Mutating a nanobody against an SH3b domain-containing protein

The target is an SH3b domain-containing protein from Eubacteriales.

Target sequence: MDENKKSLTGVVVNCMNLNVRKDPTQASRSLGIISSDAVVKVCDDESVSGFYKVKTGDGISGYCMSEFIKLC

Starting nanobody, numbered sequentially along the chain: QVQLVESGGGLVQAGGSLRLSCAASGSTISDYVVGWYRQAPGKQRELVAAINVLGSIKYADSVKGRFTLSRDNAKNTVYLQMNSLKPEDTAVYYCNVDGSPAYWGQGTQVTVSS

Predicted starting complex, target first:
Amino acid sequence: MDENKKSLTGVVVNCMNLNVRKDPTQASRSLGIISSDAVVKVCDDESVSGFYKVKTGDGISGYCMSEFIKLC
Amino acid sequence: QVQLVESGGGLVQAGGSLRLSCAASGSTISDYVVGWYRQAPGKQRELVAAINVLGSIKYADSVKGRFTLSRDNAKNTVYLQMNSLKPEDTAVYYCNVDGSPAYWGQGTQVTVSS
């Protein structure tokens, strides 16, 4: 990750548990599950339509549906 | 195609213990997110415990300190050790492997009597 890029902070909303996917599609494998109110880093410049690229506190990098992430 | 077999449920008195097993065939279970879920009558299915692809384990707050998830890669099996069981733990328990996101097995019934 380019250290000059500014990551945003996001919070999991509107669900109890959210899959972090390998690719930006619901058909892709899950890499992990994060809970409601979990805080993630969001790399907006790597995000695609409908999915944010996120990094979780336990080190998973992947994609979450944007409707379940509130940017702070 | 992944096949999952849940086992280990039963009737137990409050304070007792059970160990649930989720045996997988057709895929290497350590490559996937594996979770135990439960559903009591009239309630939504809830996550109990899950292990991610890095091996980190999360637990629902209601079971922390009482339940332990473990994985035996040689047996391609994930276990849920349930201690200090309470009547509110009564539910059908399901395992799910997220290489097949729509897959839910038949589950195994856990009934905790007071």

The structures and binding effects described here, however plausible, are computed rather than measured.

1. What does V33I do in the binder's CDR1? The mutant is a far poorer predicted binder than the starting design, which remains the baseline. The binder's Val33 rests against Ser30, Leu31 and Ile33 of the target, but with isoleucine in its place the complex cannot be modelled reliably. Isoleucine adds just one carbon and keeps valine's branch next to the backbone, so this spot may be sensitive to exactly where extra bulk goes.

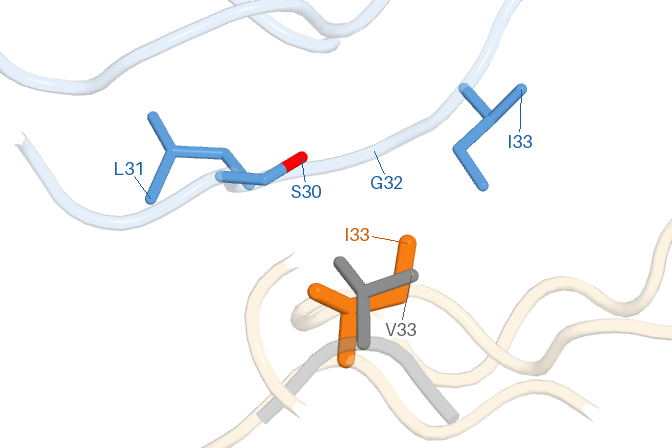
V33I beside target residues Ser30 to Ile33, with the old side chain in gray, the new one in orange and the target's residues in blue. Throughout, dashed lines are the polar contacts of just the one model drawn; the discussion ignores those that don't recur across predictions.

2. How does V53Y fare in CDR2? It scores far below the baseline and is dropped. The binder's Val53 lies against the target's Leu31, and their backbones share a hydrogen bond. The tyrosine variant has no dependable binding geometry. A backbone hydrogen bond needs the chains close together, and a large ring could plausibly hold them apart.

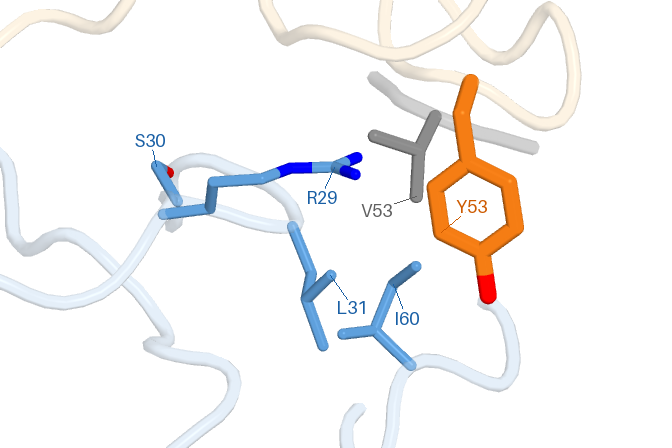
V53Y laid onto the earlier design's pose, with target residues Arg29, Ser30, Leu31 and Ile60.

3. What happens when G99K adds a side chain in CDR3? The mutation is computed to be favorable and joins the baseline. The binder's Gly99 has no consistent contact with the target, and Lys99 only grazes the target's Arg29. Next door, however, the binder's Ser100 now leans on Arg29 and forms a hydrogen bond to the backbone of the target's Ala27. The benefit may be indirect, with the loss of a flexible glycine settling the loop into a useful shape.

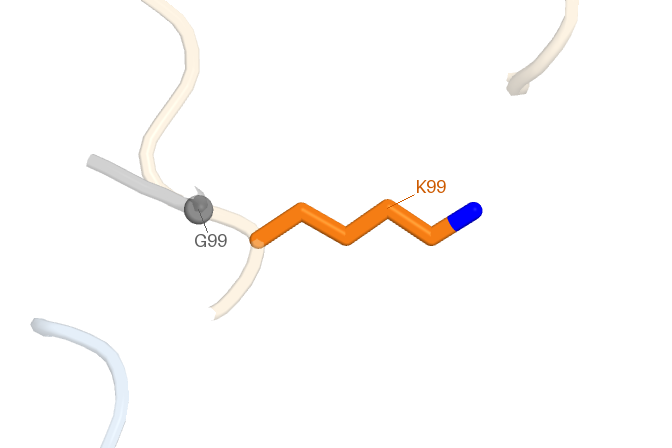
G99K in close-up, with no target residue near enough to be drawn.

4. What if K99E reverses the charge at that position? The result is a much poorer predicted binder, so Lys99 stays. Glutamate might seem a natural partner for the target's Arg29, which the lysine only brushes, yet no convincing complex emerges. The contacts do not explain this, but replacing glycine is evidently not enough by itself.

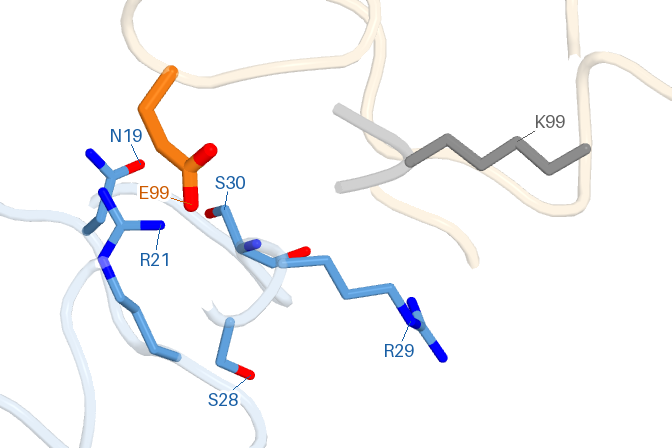
K99E laid onto the earlier design's pose, with target residues including Arg21, Arg29 and Ser30.

5. How does the design respond to S56E in CDR2? This mutation is computed to be strongly unfavorable and is discarded. The binder's Ser56 sits just within reach of the target's Asp58, while the glutamate variant cannot be placed with confidence. A reasonable guess is that a longer, negatively charged side chain is repelled by that aspartate.

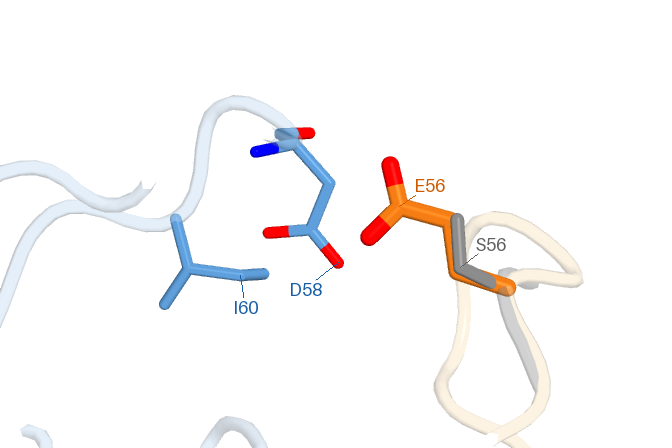
S56E superimposed on the earlier design's pose, near target residues Asp58 and Ile60.

6. What comes of putting tryptophan into CDR2 with V53W? The variant scores far below the baseline, which keeps Val53. No trustworthy arrangement replaces the valine's packing and backbone hydrogen bond with the target's Leu31. As with tyrosine, the likely difficulty is fitting a bulky aromatic group where the two backbones meet.

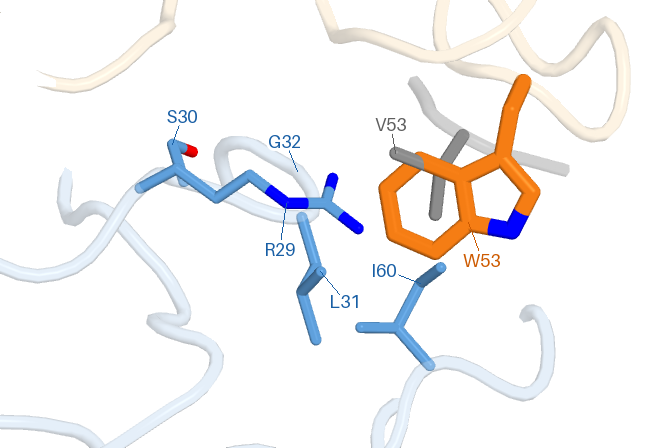
V53W laid onto the earlier design's pose, with target residues Arg29 to Gly32 and Ile60.

7. How does V33L play out in CDR1? It gives a better predicted binder, and the baseline becomes V33L+G99K. Like valine, the binder's Leu33 touches the target's Ser30 and Ile33, but it lies over Gly32 instead of Leu31. Elsewhere, the binder's Ser56 settles against the target's Asp58, while the binder's Asp31 loses a backbone hydrogen bond to the target's Arg29. Leucine branches farther from the backbone than its isomer isoleucine, which may let it cover the surface that a glycine leaves open.

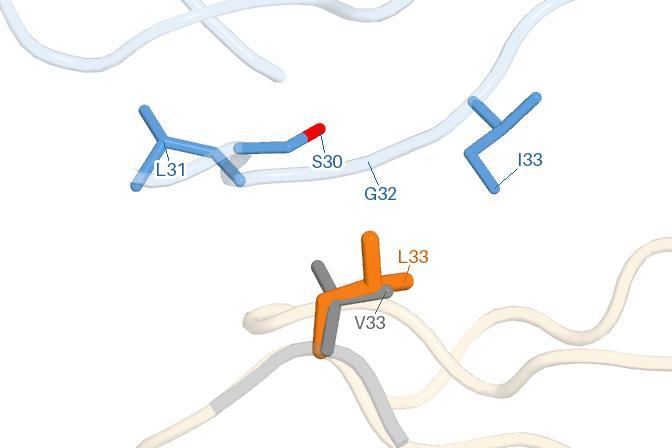
V33L beside target residues Ser30, Leu31, Gly32 and Ile33.

8. What follows when D98A trims a CDR3 side chain? The change is computed to be highly unfavorable, and Asp98 is retained. In the baseline, this aspartate lies against the target's Arg29 and forms a hydrogen bond to the backbone of the target's Ser30. Alanine's side chain cannot make that bond, and the variant's position on the target is uncertain. This suggests that the aspartate helps anchor CDR3.

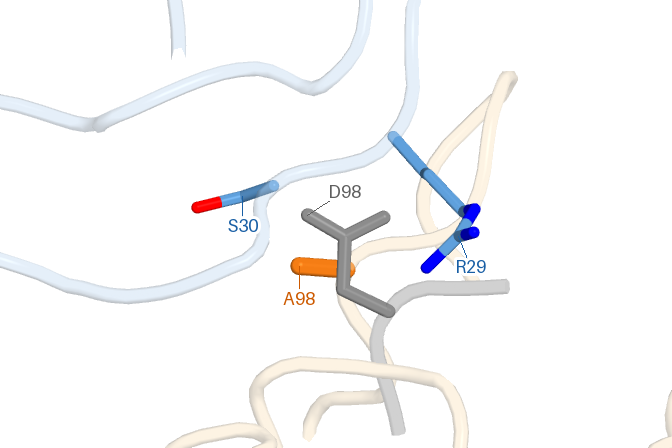
D98A with target residues Arg29 and Ser30.

9. What is the effect of N52F in CDR2? The mutant is a far poorer predicted binder and is set aside. The binder's Asn52 makes a hydrogen bond to the target's Asp58 and touches its Ile60, whereas the phenylalanine variant yields no reliable complex. The ring might suit an isoleucine neighbor, but it offers the aspartate no hydrogen bond and may be too large for the space.

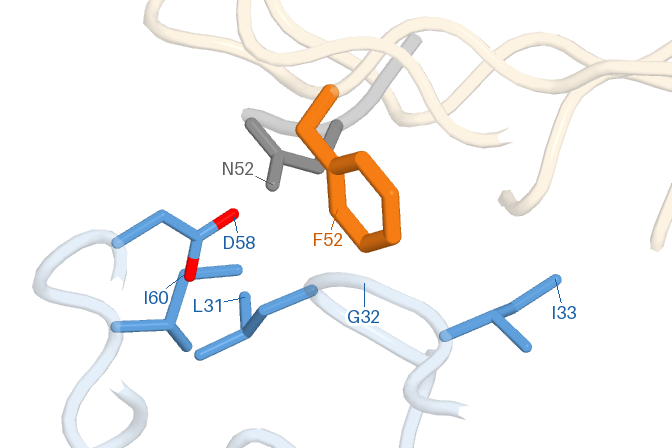
N52F overlaid on the earlier design's pose, with target residues Leu31 to Ile33, Asp58 and Ile60.

10. Where does L33F in CDR1 leave the design? It scores far below the baseline, so Leu33 remains. The ring keeps leucine's contacts with the target's Gly32 and Ile33 and trades Ser30 for Leu31. The binder's Asp98 gains a salt bridge to the target's Arg21, but in CDR2, Ser56 leaves the target's Asp58, and Lys58 loses both its hydrogen bond to the target's Asn17 and its contact with Ile33. The ring appears to shift the binder at a cost that the salt bridge does not repay.

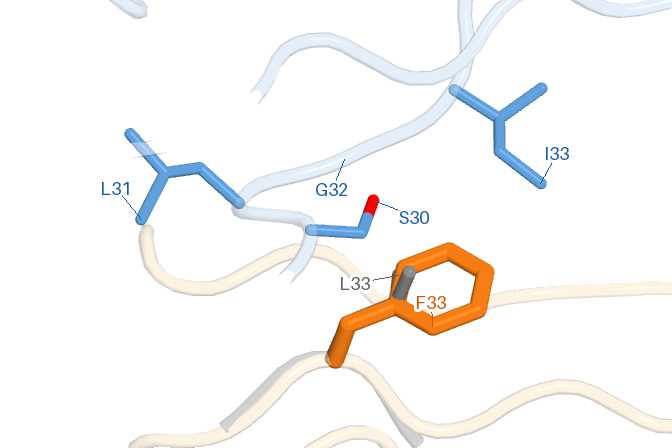
L33F beside target residues Ser30, Leu31, Gly32 and Ile33.

11. What if L54S puts a small polar residue into CDR2? The swap is computed to be strongly unfavorable and is not kept. The binder's Leu54 covers the target's Gly59 and Ile60, while serine touches Asp58 and Ile60 and forms a hydrogen bond to the aspartate. The binder's Asn52 adds contact with the target's Gly32 and a hydrogen bond to the backbone of Ile33, and the binder's Asp31 regains its bond to the target's Arg29. Leucine's nonpolar cover is probably worth more, since polar groups must give up bonds to water before pairing with each other.

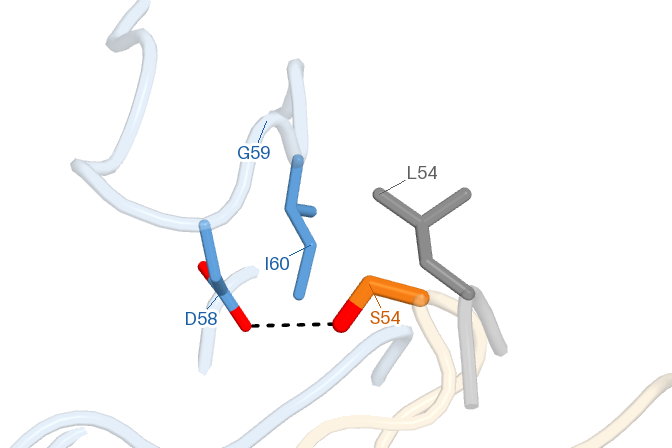
L54S with target residues Asp58, Gly59 and Ile60.

12. How does V53L, a modest enlargement in CDR2, compare with the baseline? It scores far below, and valine stays. Leucine still touches the target's Leu31, but the hydrogen bond between the backbones disappears, and the binder's Asn52 loses contact with the target's Ile60. Together with the tyrosine and tryptophan results, this points to a site with little room for anything larger than valine.

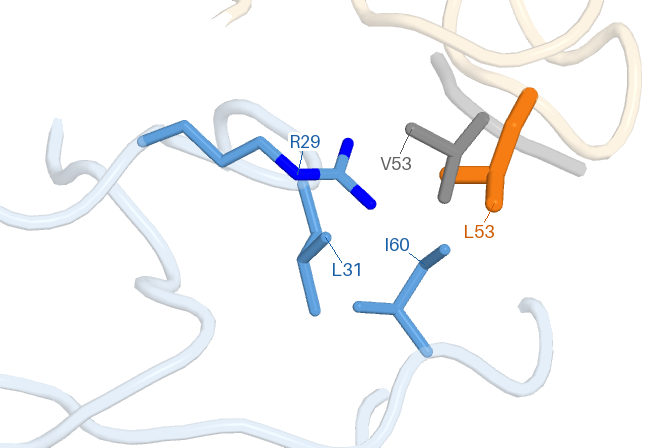
V53L with target residues Arg29, Leu31 and Ile60.

13. What does a longer side chain from A50L do in CDR2? It makes a much poorer predicted binder, so Ala50 is kept. Alanine hardly reaches the target's Ile33, whereas leucine presses against it. The binder's Asp31 recovers its backbone hydrogen bond to the target's Arg29, and the binder's Ser56 comes away from the target's Asp58. Crowding is possible, but these small changes do not account for so large a drop.

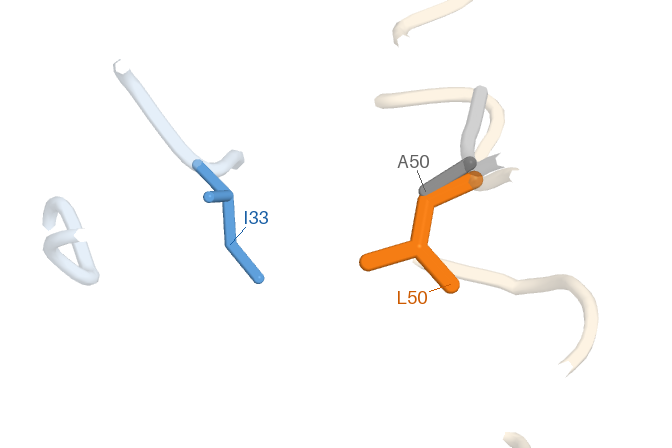
A50L next to the target's Ile33.

14. What happens when K58I exchanges a charged CDR2 residue for a nonpolar one? The variant scores above the baseline and replaces it. The binder's Lys58 forms hydrogen bonds to the target's Asn17 and Ser35 and lies along Ile33, Ile34 and Ser35. Isoleucine keeps only the packing against the target's Ile33 and Ile34. A compact hydrophobic side chain may suit those neighbors better than a flexible, charged one, whose hydrogen bonds could be made just as well with water.

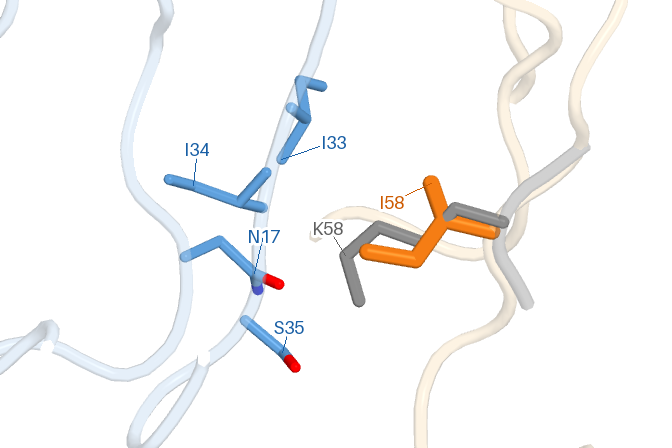
K58I with target residues Asn17, Ile33, Ile34 and Ser35.

15. How does CDR1 respond to L33Y? The mutation is computed to be very unfavorable, and the baseline keeps leucine. Tyrosine retains the contacts with the target's Ser30, Gly32 and Ile33 and adds Leu31, while the binder's Asp31 again bonds to the target's Arg29. However, the binder's Asp98 loses its hydrogen bond and packing with the target's Ser30, and the binder's Ser56 parts from the target's Asp58. As with phenylalanine, a ring here seems to fit locally while disturbing contacts elsewhere.

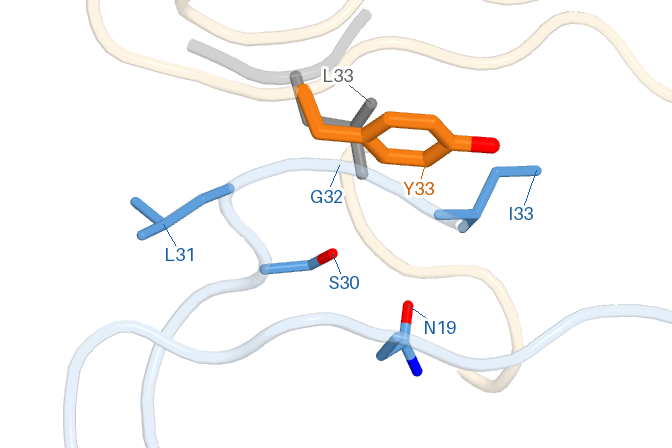
L33Y with target residues Asn19 and Ser30 to Ile33.

16. What does D98Y bring to CDR3? The result is a far poorer predicted binder, and the baseline is unchanged. The binder's Asp98 sits against the target's Arg29 and Ser30 and bonds to the Ser30 backbone, but the tyrosine variant has no well-defined placement. With alanine also unfavorable, the position seems to call for a short hydrogen bond acceptor, perhaps helped by a negative charge near the arginine.

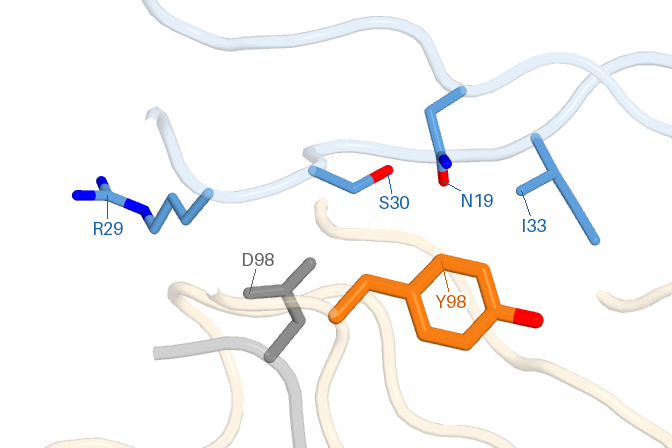
D98Y with target residues Asn19, Arg29, Ser30 and Ile33.

The best design overall is V33L+K58I+G99K. It is a far better predicted binder than the starting nanobody, and its interface is modelled with moderate confidence.

Final sequence: QVQLVESGGGLVQAGGSLRLSCAASGSTISDYLVGWYRQAPGKQRELVAAINVLGSIIYADSVKGRFTLSRDNAKNTVYLQMNSLKPEDTAVYYCNVDKSPAYWGQGTQVTVSS

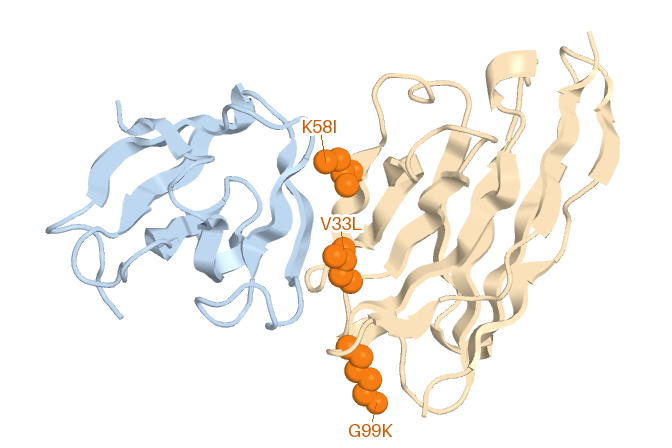
The whole final complex, with the target in pale blue, the binder in pale orange and the side chains that differ from the start as orange spheres.

The predictions favor a binder that covers the target's Leu31 to Ile34 strand, and nearby Gly59 and Ile60, with closely fitted aliphatic side chains. On the binder, that means leucine at 33, isoleucine at 58, leucine at 54, and valine at 53, where the backbone bonds to the target's Leu31. The framework's Leu47 adds contact with the target's Ile33.

Around that core, they favor short polar side chains. The binder's Asn52 bonds to the target's Asp58, while the binder's Asp98 and Ser100 bond to the target's backbone at Ser30 and Ala27. Lysine is preferred at binder position 99, possibly for its effect on the loop.

The changes predicted to be worth avoiding in the binder are aromatic rings at 33, 52, 53 and 98, isoleucine at 33, leucine at 50 or 53, glutamate at 56 or 99, and shrinking Leu54 or Asp98. On this surface, side-chain shape appears to matter more than added bulk or extra hydrogen bonds.